Designing a minibinder for Sagittula 5'-methylthioadenosine phosphorylase

Our target is 5'-methylthioadenosine phosphorylase from Sagittula, possibly just one domain of it: MRLVALALIVTCASPLSAQVTFSSTDSYVMGAGGWTCAKVLETFHGTDESLKGQLAGWVLGVWTRATTEREKGFTDIVENVGGLKIYEATLNECRQAPPSTYLYRVAYKMIENTNPQK

We start from this minibinder: SRAERLEEAISILESMIEDLDGRPELRRRFMEALEEAARDDAALREFAELQRGNAEALEKARKAGTESGRRFQRTLLSSSVEALEEMLAQ

Structure prediction before any mutation:
């Protein structure tokens, strides 16, 4: 009677080292904030509802975040103007900027000009 | 002429910037001058449409009567002045 010991060598396949590497000197903007104003306006006038949703969500998200870090006066303006008009005003700033301007720079400038973060 | 209407529109915007709590009638005059200049200019018509979109936001910020409201208005109005000055310079 022959005992066969099967040594199962389980090689742990390391999960693919998909390191999300950020340079310590770089900033990182995800989503529509990294779009140029040319792309923003093309998207707004276009027919791709998924891209339009990404655009609107990004703009409203950054303005919402800004209200958590600023005085009540800032929050009151955002609330009084309302999300739809904030979004439209942000796109209008993009239309008035050079086409190569990034959306996040437009939005950040509007927010900081309205009420600088302390 | 187009140049005269653009110069008038710019002057009205600059007057609004000087008194951000001021009267809403300056906005009407601004839009009238801009619409006149835009009659035969598709780029100016598109610009005028976007400026109409700003009108409600600017009015809500003006009615607030707060420093943040004045700063919000100044940001939008100053951008509009710069854009019109670029269009005037051709």
């Amino acid at each position: 009677m022959r005992l066969v010991a099967l040594a199962l060598i389980v090689t742990c396949a390391s999960p693919l080292s998909a390191q999300v590497t950020f340079s310590s000197t770089d900033s990182y903007v995800m989503g529509a904030g990294g779009w140029t104003c040319a792309k923003v306006l093309e998207t707004f006038h276009g027919t791709d509802e998924s891209l339009k949703g990404q655009l609107a969500g990004w703009v409203l998200g950054v303005w919402t975040r800004a209200t958590t870090e600023r005085e009540k006066g800032f929050t009151d303006i955002v609330e009084n103007v309302g999300g739809l008009k904030i979004y439209e005003a942000t796109l209008n700033e993009c239309r008035q900027a050079p086409p190569s301007t990034y959306l996040y720079r437009v939005a950040y400038k509007m927010i900081e000009n309205t009420n600088p973060q302390k | 002429s187009r140049a005269e209407r653009l110069e008038e529109a710019i002057s009205i915007l600059e007057s609004m910037i000087e008194d951000l709590d001021g009267r809403p009638e300056l906005r009407r005059r601004f839009m009238e001058a801009l619409e006149e200049a835009a009659r035969d200019d598709a780029a100016l018509r598109e610009f005028a449409e976007l400026q109409r979109g700003n009108a409600e936001a600017l009015e809500k910020a003006r009615k607030a009567g707060t420093e943040s409201g004045r700063r919000f208005q100044r940001t939008l109005l100053s951008s509009s002045v710069e854009a019109l000055e670029e269009m005037l310079a051709q």

Every structure and binding outcome here is a computer prediction, and none is a measurement.

1. When S68N/G69Y is introduced into the starting design, our first baseline, predicted binding declines sharply. In the baseline, the binder's Ser68, on helix 4, hydrogen bonds to the target's Asn115, while neighboring Gly69 just grazes the target's Ile77. The variant has no reliable placement, so we cannot read its contacts. A tyrosine ring may need more room than glycine leaves, but either change could be responsible. We keep the starting design.

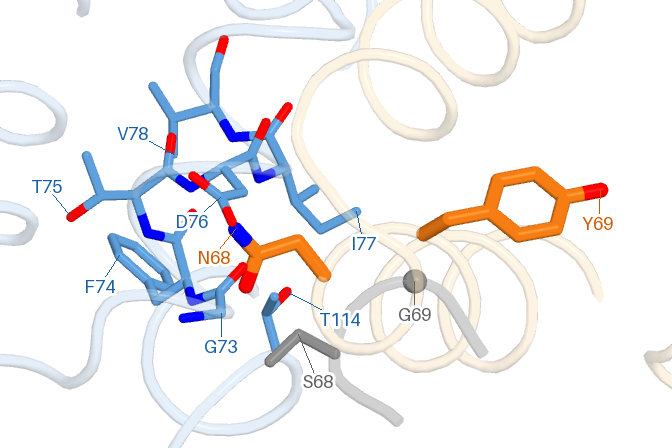
S68N/G69Y laid onto the baseline's pose near target Gly73, Ile77 and Thr114, with old side chains in gray, new ones in orange and target residues in blue. Throughout, dashed lines are the polar contacts of just the one model drawn; the text follows the consensus of the predictions, so the two can differ.

2. If the binder undergoes A42P, its complex with the target is predicted to form more readily. Position 42, in helix 3, makes no lasting contact as alanine or proline. Farther along, the binder's Leu50 reaches the target's Gln96, while its Phe47 and Gln51 let go of that residue, and its Arg71 loses a hydrogen bond to the backbone of target Asn113. These shifts don't explain the gain, though proline may help by restricting the local backbone. A42P joins the baseline.

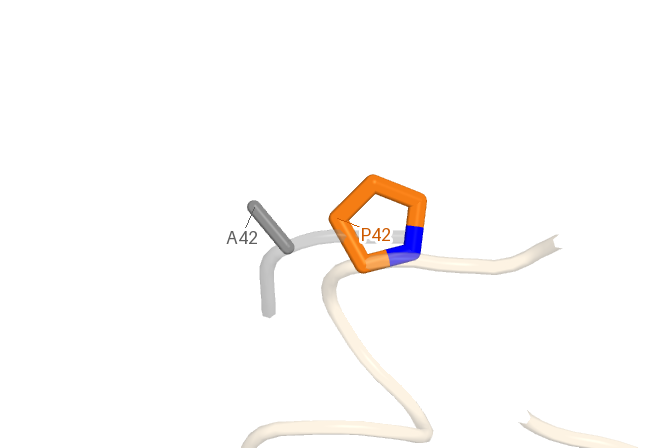
A42P in close-up, with no target residue near enough to draw.

3. A64L/F72I greatly weakens predicted binding. The binder's Phe72, on helix 4, normally rests against the target's Trp63 and Ile77, and its Ala64, on helix 3, only brushes Ile77 and Asn80 of the target. The variant's position is too uncertain to describe. Isoleucine is hydrophobic too, but perhaps cannot cover this patch as a flat ring does. Leucine might also crowd position 64, and we cannot separate the two effects.

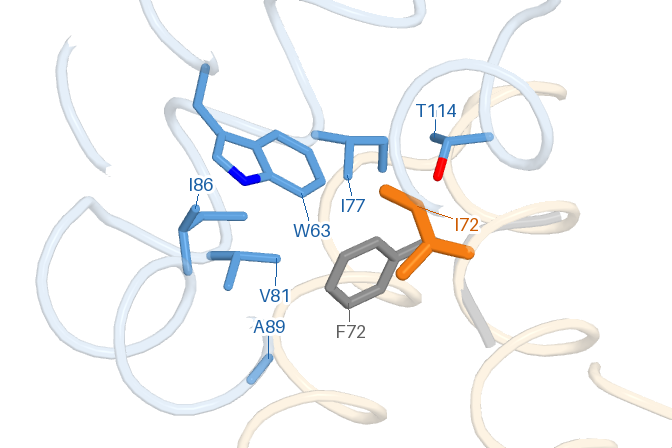
F72I laid onto the baseline's pose, among target residues including Trp63, Ile77 and Ile86.

4. The effect of N54F/F72L on predicted binding is strongly negative. We give up the binder's Asn54, which hydrogen bonds from helix 3 to the target's Asn92, along with the ring that meets target Trp63. Again, no dependable complex emerges. Phenylalanine cannot replace an amide's hydrogen bond, and leucine offers less surface than phenylalanine, so either loss could matter. The baseline stands.

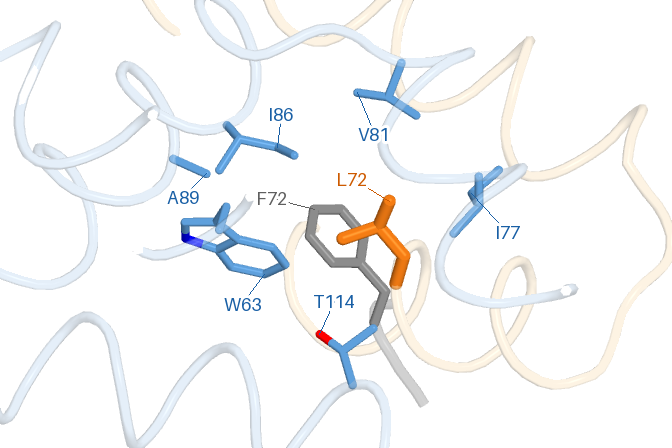
F72L with nearby target residues, including Trp63, Ile77 and Ile86.

5. When K60G enters the baseline, binding is predicted to decline. The binder's Lys60, in helix 3, lies along the target's Asn80 and Val81, with a backbone-mediated hydrogen bond to Asn80. Glycine hardly reaches either. The binder's Thr66 and Ser68 pick up contacts with target Gly73 and Ile77, respectively, but in this background that apparently does not make up for removing the long side chain. Lysine stays.

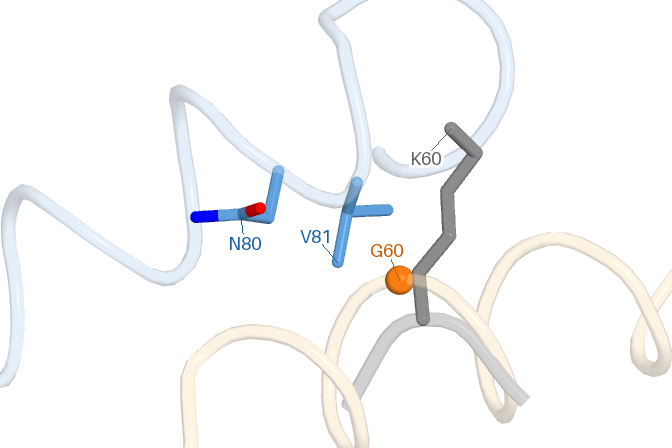
K60G beside the target's Asn80 and Val81.

6. With L50I/Q73R, we expect the complex to form more readily. On helix 3, the binder's Ile50 sits against the same target residues as leucine did: Asn92, Arg95 and Gln96. Binder position 73, on helix 4, has no persistent contact before or after. What is new is a salt bridge from the binder's Glu49 to target Arg95, and contact between its Ser68 and target Ile77. Isoleucine's different branching may seat the helix better, but neither change is tested alone. We carry both forward.

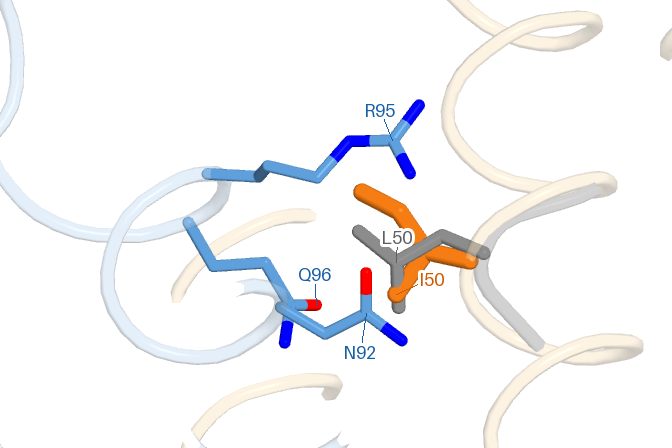
L50I facing the target's Asn92, Arg95 and Gln96.

7. E46W/S68F is predicted to weaken binding severely. The binder's Glu46, on helix 3, forms a salt bridge with the target's Arg95, and its small Ser68 nestles against target Gly73 and Ile77. With large rings at both positions, the binder finds no convincing seat. Tryptophan lacks the charge that pairs with arginine, and phenylalanine may not fit where serine does. Both explanations are plausible, and we keep neither change.

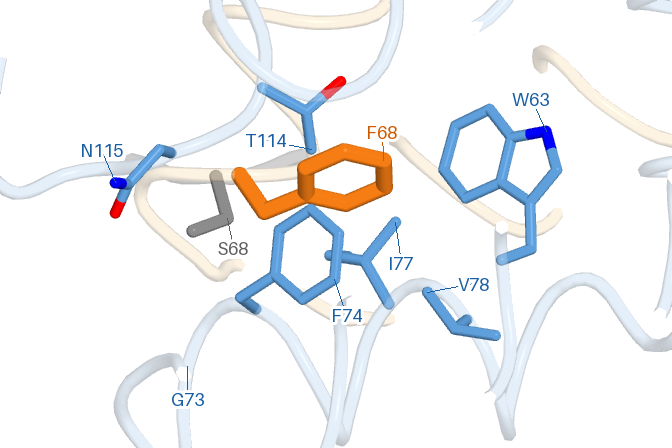
S68F laid onto the baseline's pose, near target residues including Gly73, Ile77 and Asn115.

8. The computed effect of L76R/S80Q on binding is heavily negative. Both positions lie on the binder's helix 4, where Leu76 leans on the target's Ala89 and Glu93, and Ser80 hydrogen bonds to the target's Gln96. You might expect arginine to pair with that glutamate, but we get no trustworthy arrangement to inspect. The longer, more polar side chains may be hard to accommodate where the helix lies close to the target.

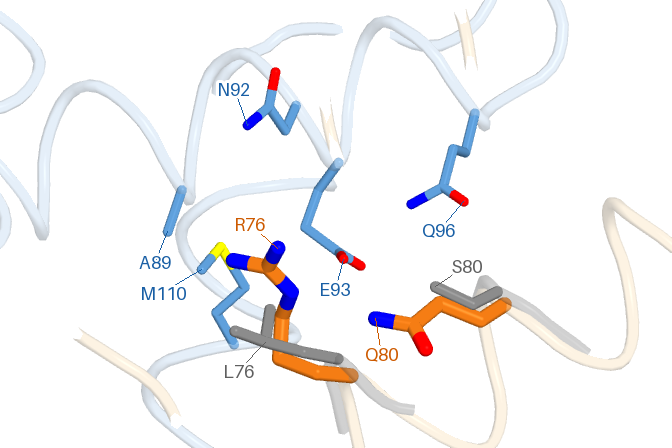
L76R/S80Q laid onto the baseline's pose, with target residues including Ala89, Glu93 and Gln96.

9. When R23D/K60G is introduced, predicted binding improves. Binder position 23 sits in a loop and has no regular target contact in either form. Gly60 again gives up most of lysine's contact with target Asn80 and Val81, while the binder's Ser68 gains a hydrogen bond to target Asn115. Remember that K60G alone hurts in round 5. Asp23 could account for the difference, but the baseline has also changed since then, and the contacts don't settle it. Both changes enter the baseline.

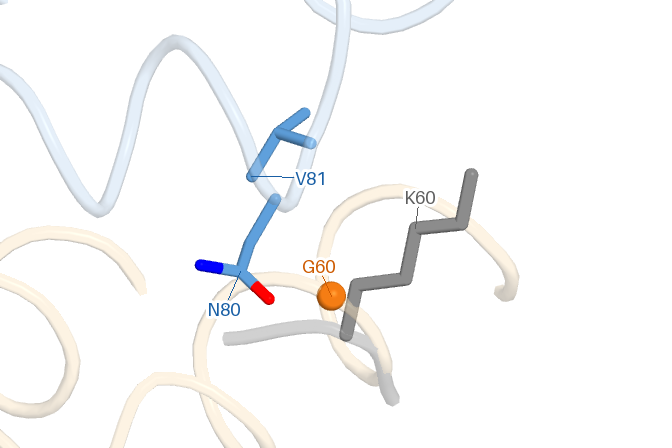
K60G next to target Asn80 and Val81.

10. If we make S79E, the complex is expected to form far less readily. The binder's Ser79, on helix 4, hydrogen bonds to the target's Glu93. Glutamate replaces that bond with a negative charge pressed close to another negative charge. It does reach target Lys109 for a salt bridge, but the binder's Ser68 and Thr75 lose hydrogen bonds to the target's Thr114 backbone and Asn113, respectively. Repulsion probably outweighs the new pairing, so we keep serine.

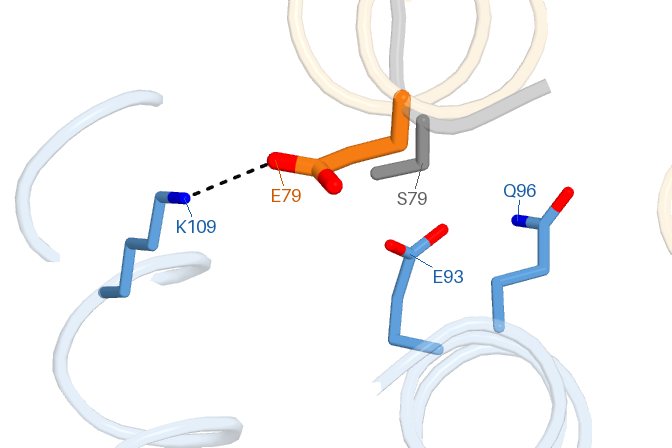
S79E with the target's Glu93, Gln96 and Lys109.

11. N54M markedly weakens modelled binding. Methionine still touches the target's Asn92, but the hydrogen bond made by the binder's Asn54 is gone. So are the links from binder Glu49 to target Arg95 and from binder Ser68 to target Asn115. This time position 54 changes alone, and the result suggests that filling the space is not enough: the site seems to need a polar partner. That would also fit round 4.

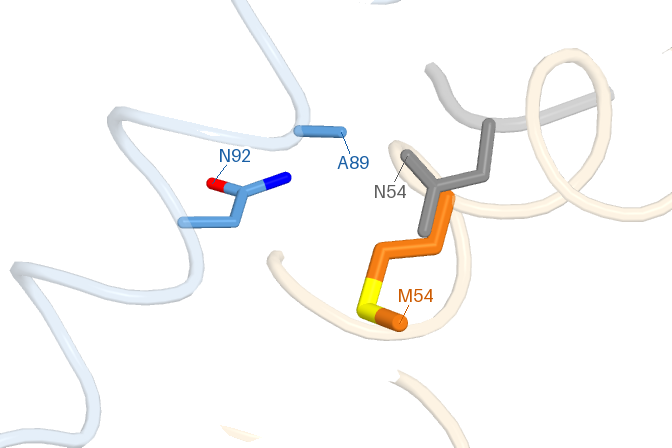
N54M beside the target's Ala89 and Asn92.

12. The predicted effect of I50K on binding is sharply negative. The binder's Ile50 provides a compact nonpolar surface against target Asn92, Arg95 and Gln96. With lysine there, the binder cannot be placed with any certainty. We have swapped a branched side chain for a flexible one and brought a positive charge near the target's arginine, and both probably count against it. Isoleucine remains.

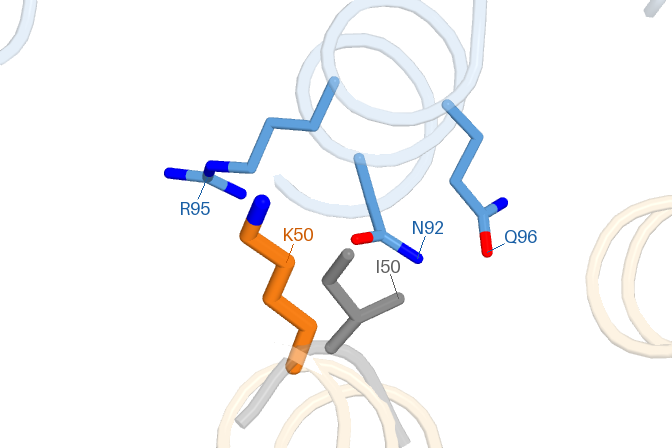
I50K with target Asn92, Arg95 and Gln96.

13. When A83T goes into the baseline, predicted binding holds about steady. The binder's Ala83, on helix 4, simply touches the target's Gln96, whereas threonine hydrogen bonds to it. Meanwhile, the binder's Thr75 loses its hydrogen bond to target Asn113, and its Asn54 and Leu76 lose some close contact. The gain and losses may cancel, so a new hydrogen bond need not mean a better design. We stay with alanine.

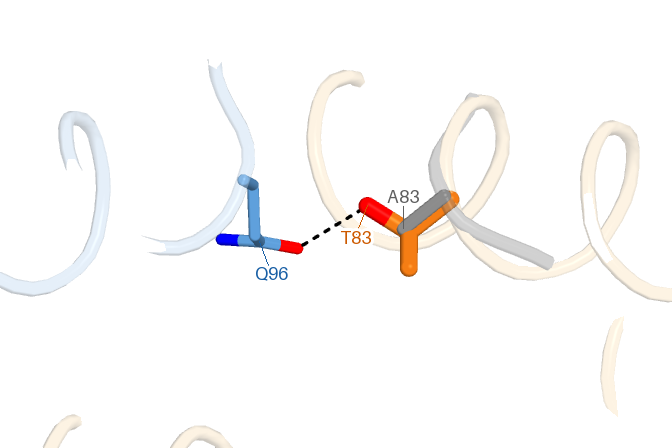
A83T next to the target's Gln96.

14. If the binder takes on R71N/S80N, the complex is predicted to form much less readily. Its Arg71, on helix 4, stretches across the target's Thr114 and Pro116. Asparagine keeps contact with Thr114 and hydrogen bonds to its backbone, but no longer reaches Pro116. Binder position 80 only skims target Gln96, before and after. The binder's Ser68 and Thr75 also lose hydrogen bonds. Shortening residue 71 seems the likelier cause, although the pair leaves that open.

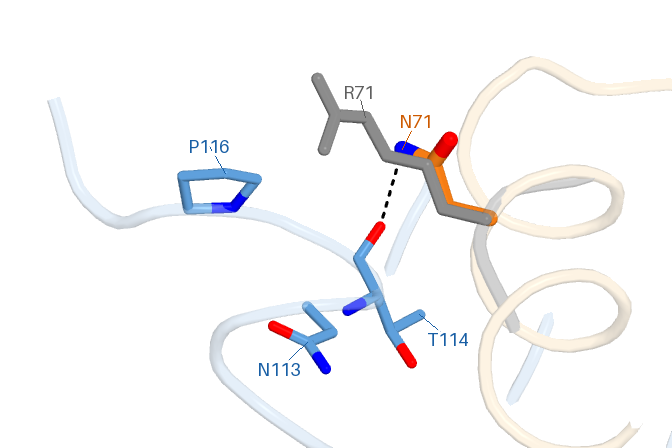
R71N near the target's Asn113, Thr114 and Pro116.

15. I50L/E56D weakens predicted binding. The binder's Leu50 meets the same target residues as isoleucine, and its Asp56, on helix 3, keeps glutamate's salt bridge to target Lys85. But look elsewhere: binder Glu49 parts from target Arg95, and binder Ser68 from target Ile77. These are the very contacts that appear with L50I/Q73R in round 6. That points toward a preference for isoleucine, though the shorter acid may contribute to the decline.

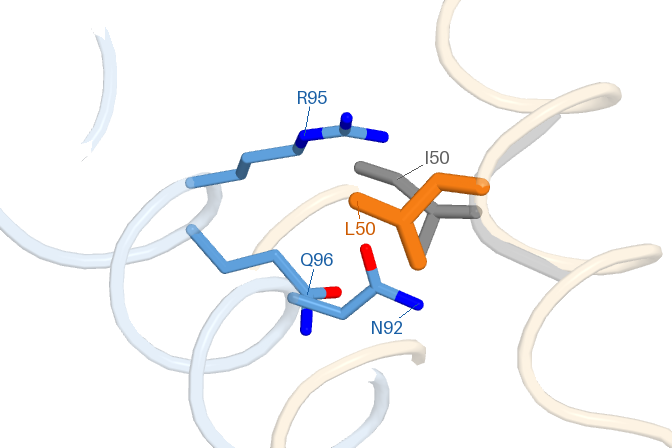
I50L facing target Asn92, Arg95 and Gln96.

16. The effect of T75N on computed binding is roughly neutral. The binder's Thr75 hydrogen bonds to the target's Asn113, and asparagine keeps that bond while lying more closely against the same residue. Nearby, binder Phe72 gains contact with target Thr114, binder Ser68 loses its bond to that residue's backbone, and binder Leu76 leaves target Ala89. Either small polar side chain appears to serve, and threonine stays in the baseline.

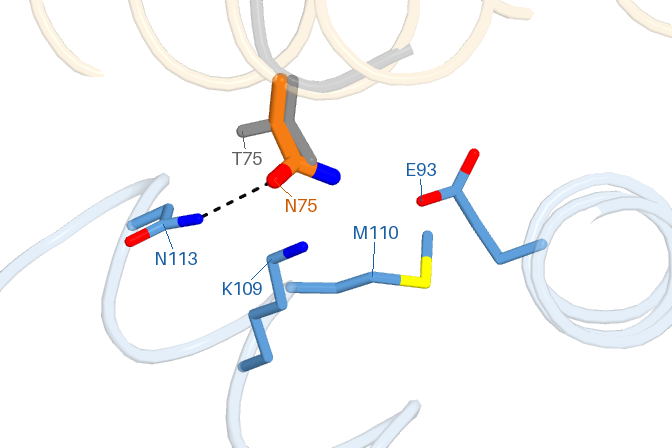
T75N with the target's Glu93, Lys109, Met110 and Asn113.

17. When we introduce L76W, predicted binding falls steeply. Leucine at this binder position fits against the target's Ala89 and Glu93, and with tryptophan we no longer obtain a credible complex. Here there is no second change to share the blame. Together with the arginine in round 8, this suggests a space that suits a medium-sized hydrophobic side chain and has little room for more.

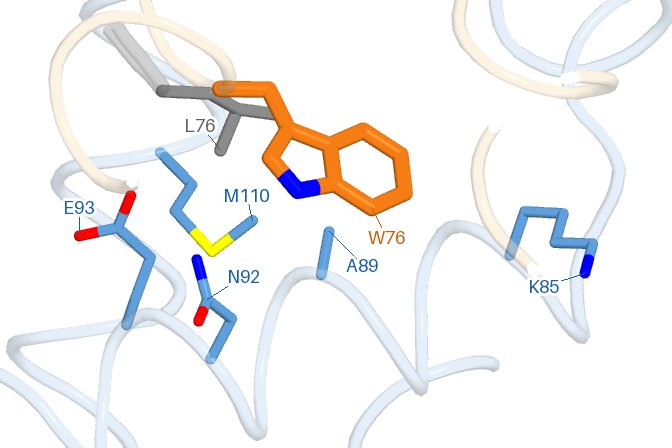
L76W among target residues including Ala89, Glu93 and Met110.

18. If the binder undergoes A64V, the complex is expected to form about as readily. Its Ala64 touches the target's Asn80, and valine extends that contact to the target's Asp76 and Ile77. The binder's Phe72 also gains neighbors, but its Ser68 loses contact with target Ile77 and its bond to the backbone of target Thr114. A little extra bulk seems to redistribute contacts without a net benefit. We keep alanine.

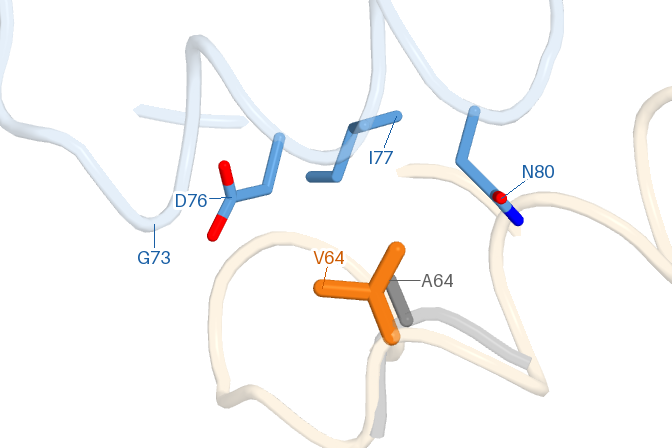
A64V with the target's Gly73, Asp76, Ile77 and Asn80.

19. I50S/E56D greatly weakens predicted binding. The binder's Ser50 touches target Arg95 and has a backbone-mediated hydrogen bond with Asn92, but loses isoleucine's snug contact with Asn92 and Gln96. Binder Phe47 and Gln51 reach Gln96 instead. Binder Asp56 still pairs with target Lys85, while binder Glu49 loses Arg95. Round 15 has the same E56D and a smaller decline, so serine fares worse than leucine at position 50, probably because it offers so little nonpolar surface.

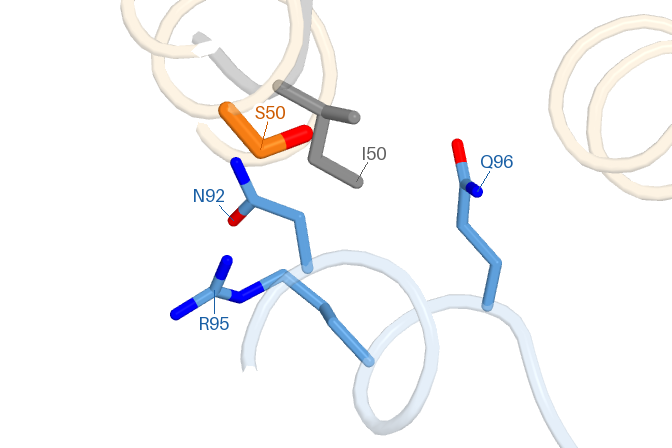
I50S beside target Asn92, Arg95 and Gln96.

Our best design is therefore the baseline from round 9, carrying R23D/A42P/L50I/K60G/Q73R. It is predicted to bind far better than the starting design, with a confidently modelled interface. Here is its sequence: SRAERLEEAISILESMIEDLDGDPELRRRFMEALEEAARDDPALREFAEIQRGNAEALEGARKAGTESGRRFRRTLLSSSVEALEEMLAQ

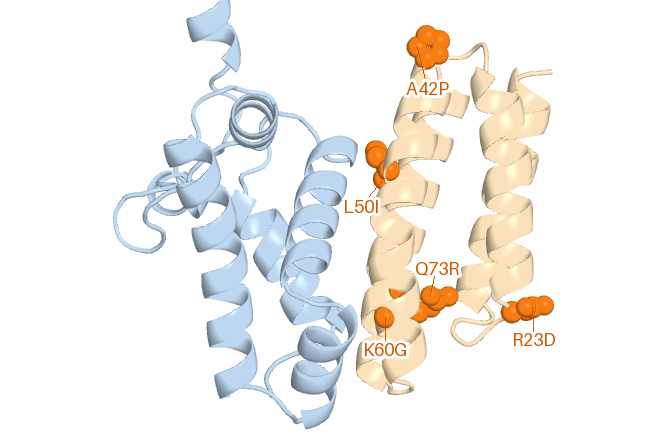
The whole final complex, with the target in pale blue, the binder in pale orange and side chains that differ from the start as orange spheres.

So what does this target want? On the binder's helix 3, the predictions favor a branched hydrophobic residue at 50, apparently best as isoleucine, against target Asn92, Arg95 and Gln96. They also favor a hydrogen-bonding asparagine at 54, facing target Asn92. Binder glutamates at 46 and 49 pair with target Arg95, and one at 56 pairs with target Lys85, though none is changed alone.

On the binder's helix 4, they favor leucine at 76, against target Ala89, and a small, uncharged hydrogen-bond donor at 79, facing target Glu93. Threonine or asparagine at 75 serves target Asn113. With less certainty, since we change them only in pairs, they favor the binder's small Ser68 near target Ile77 and Asn115, its long Arg71 across target Thr114 and Pro116, and its aromatic Phe72 against target Trp63 and Ile77. Binder position 64 accepts alanine or valine, and 83 accepts alanine or threonine.

The predictions argue against lysine or serine at binder position 50, a nonpolar residue at 54, extra bulk at 76 and probably around 68 and 69, and an acid at 79, opposite the target's own. What they favor is a close fit of modestly sized side chains with matching polar partners.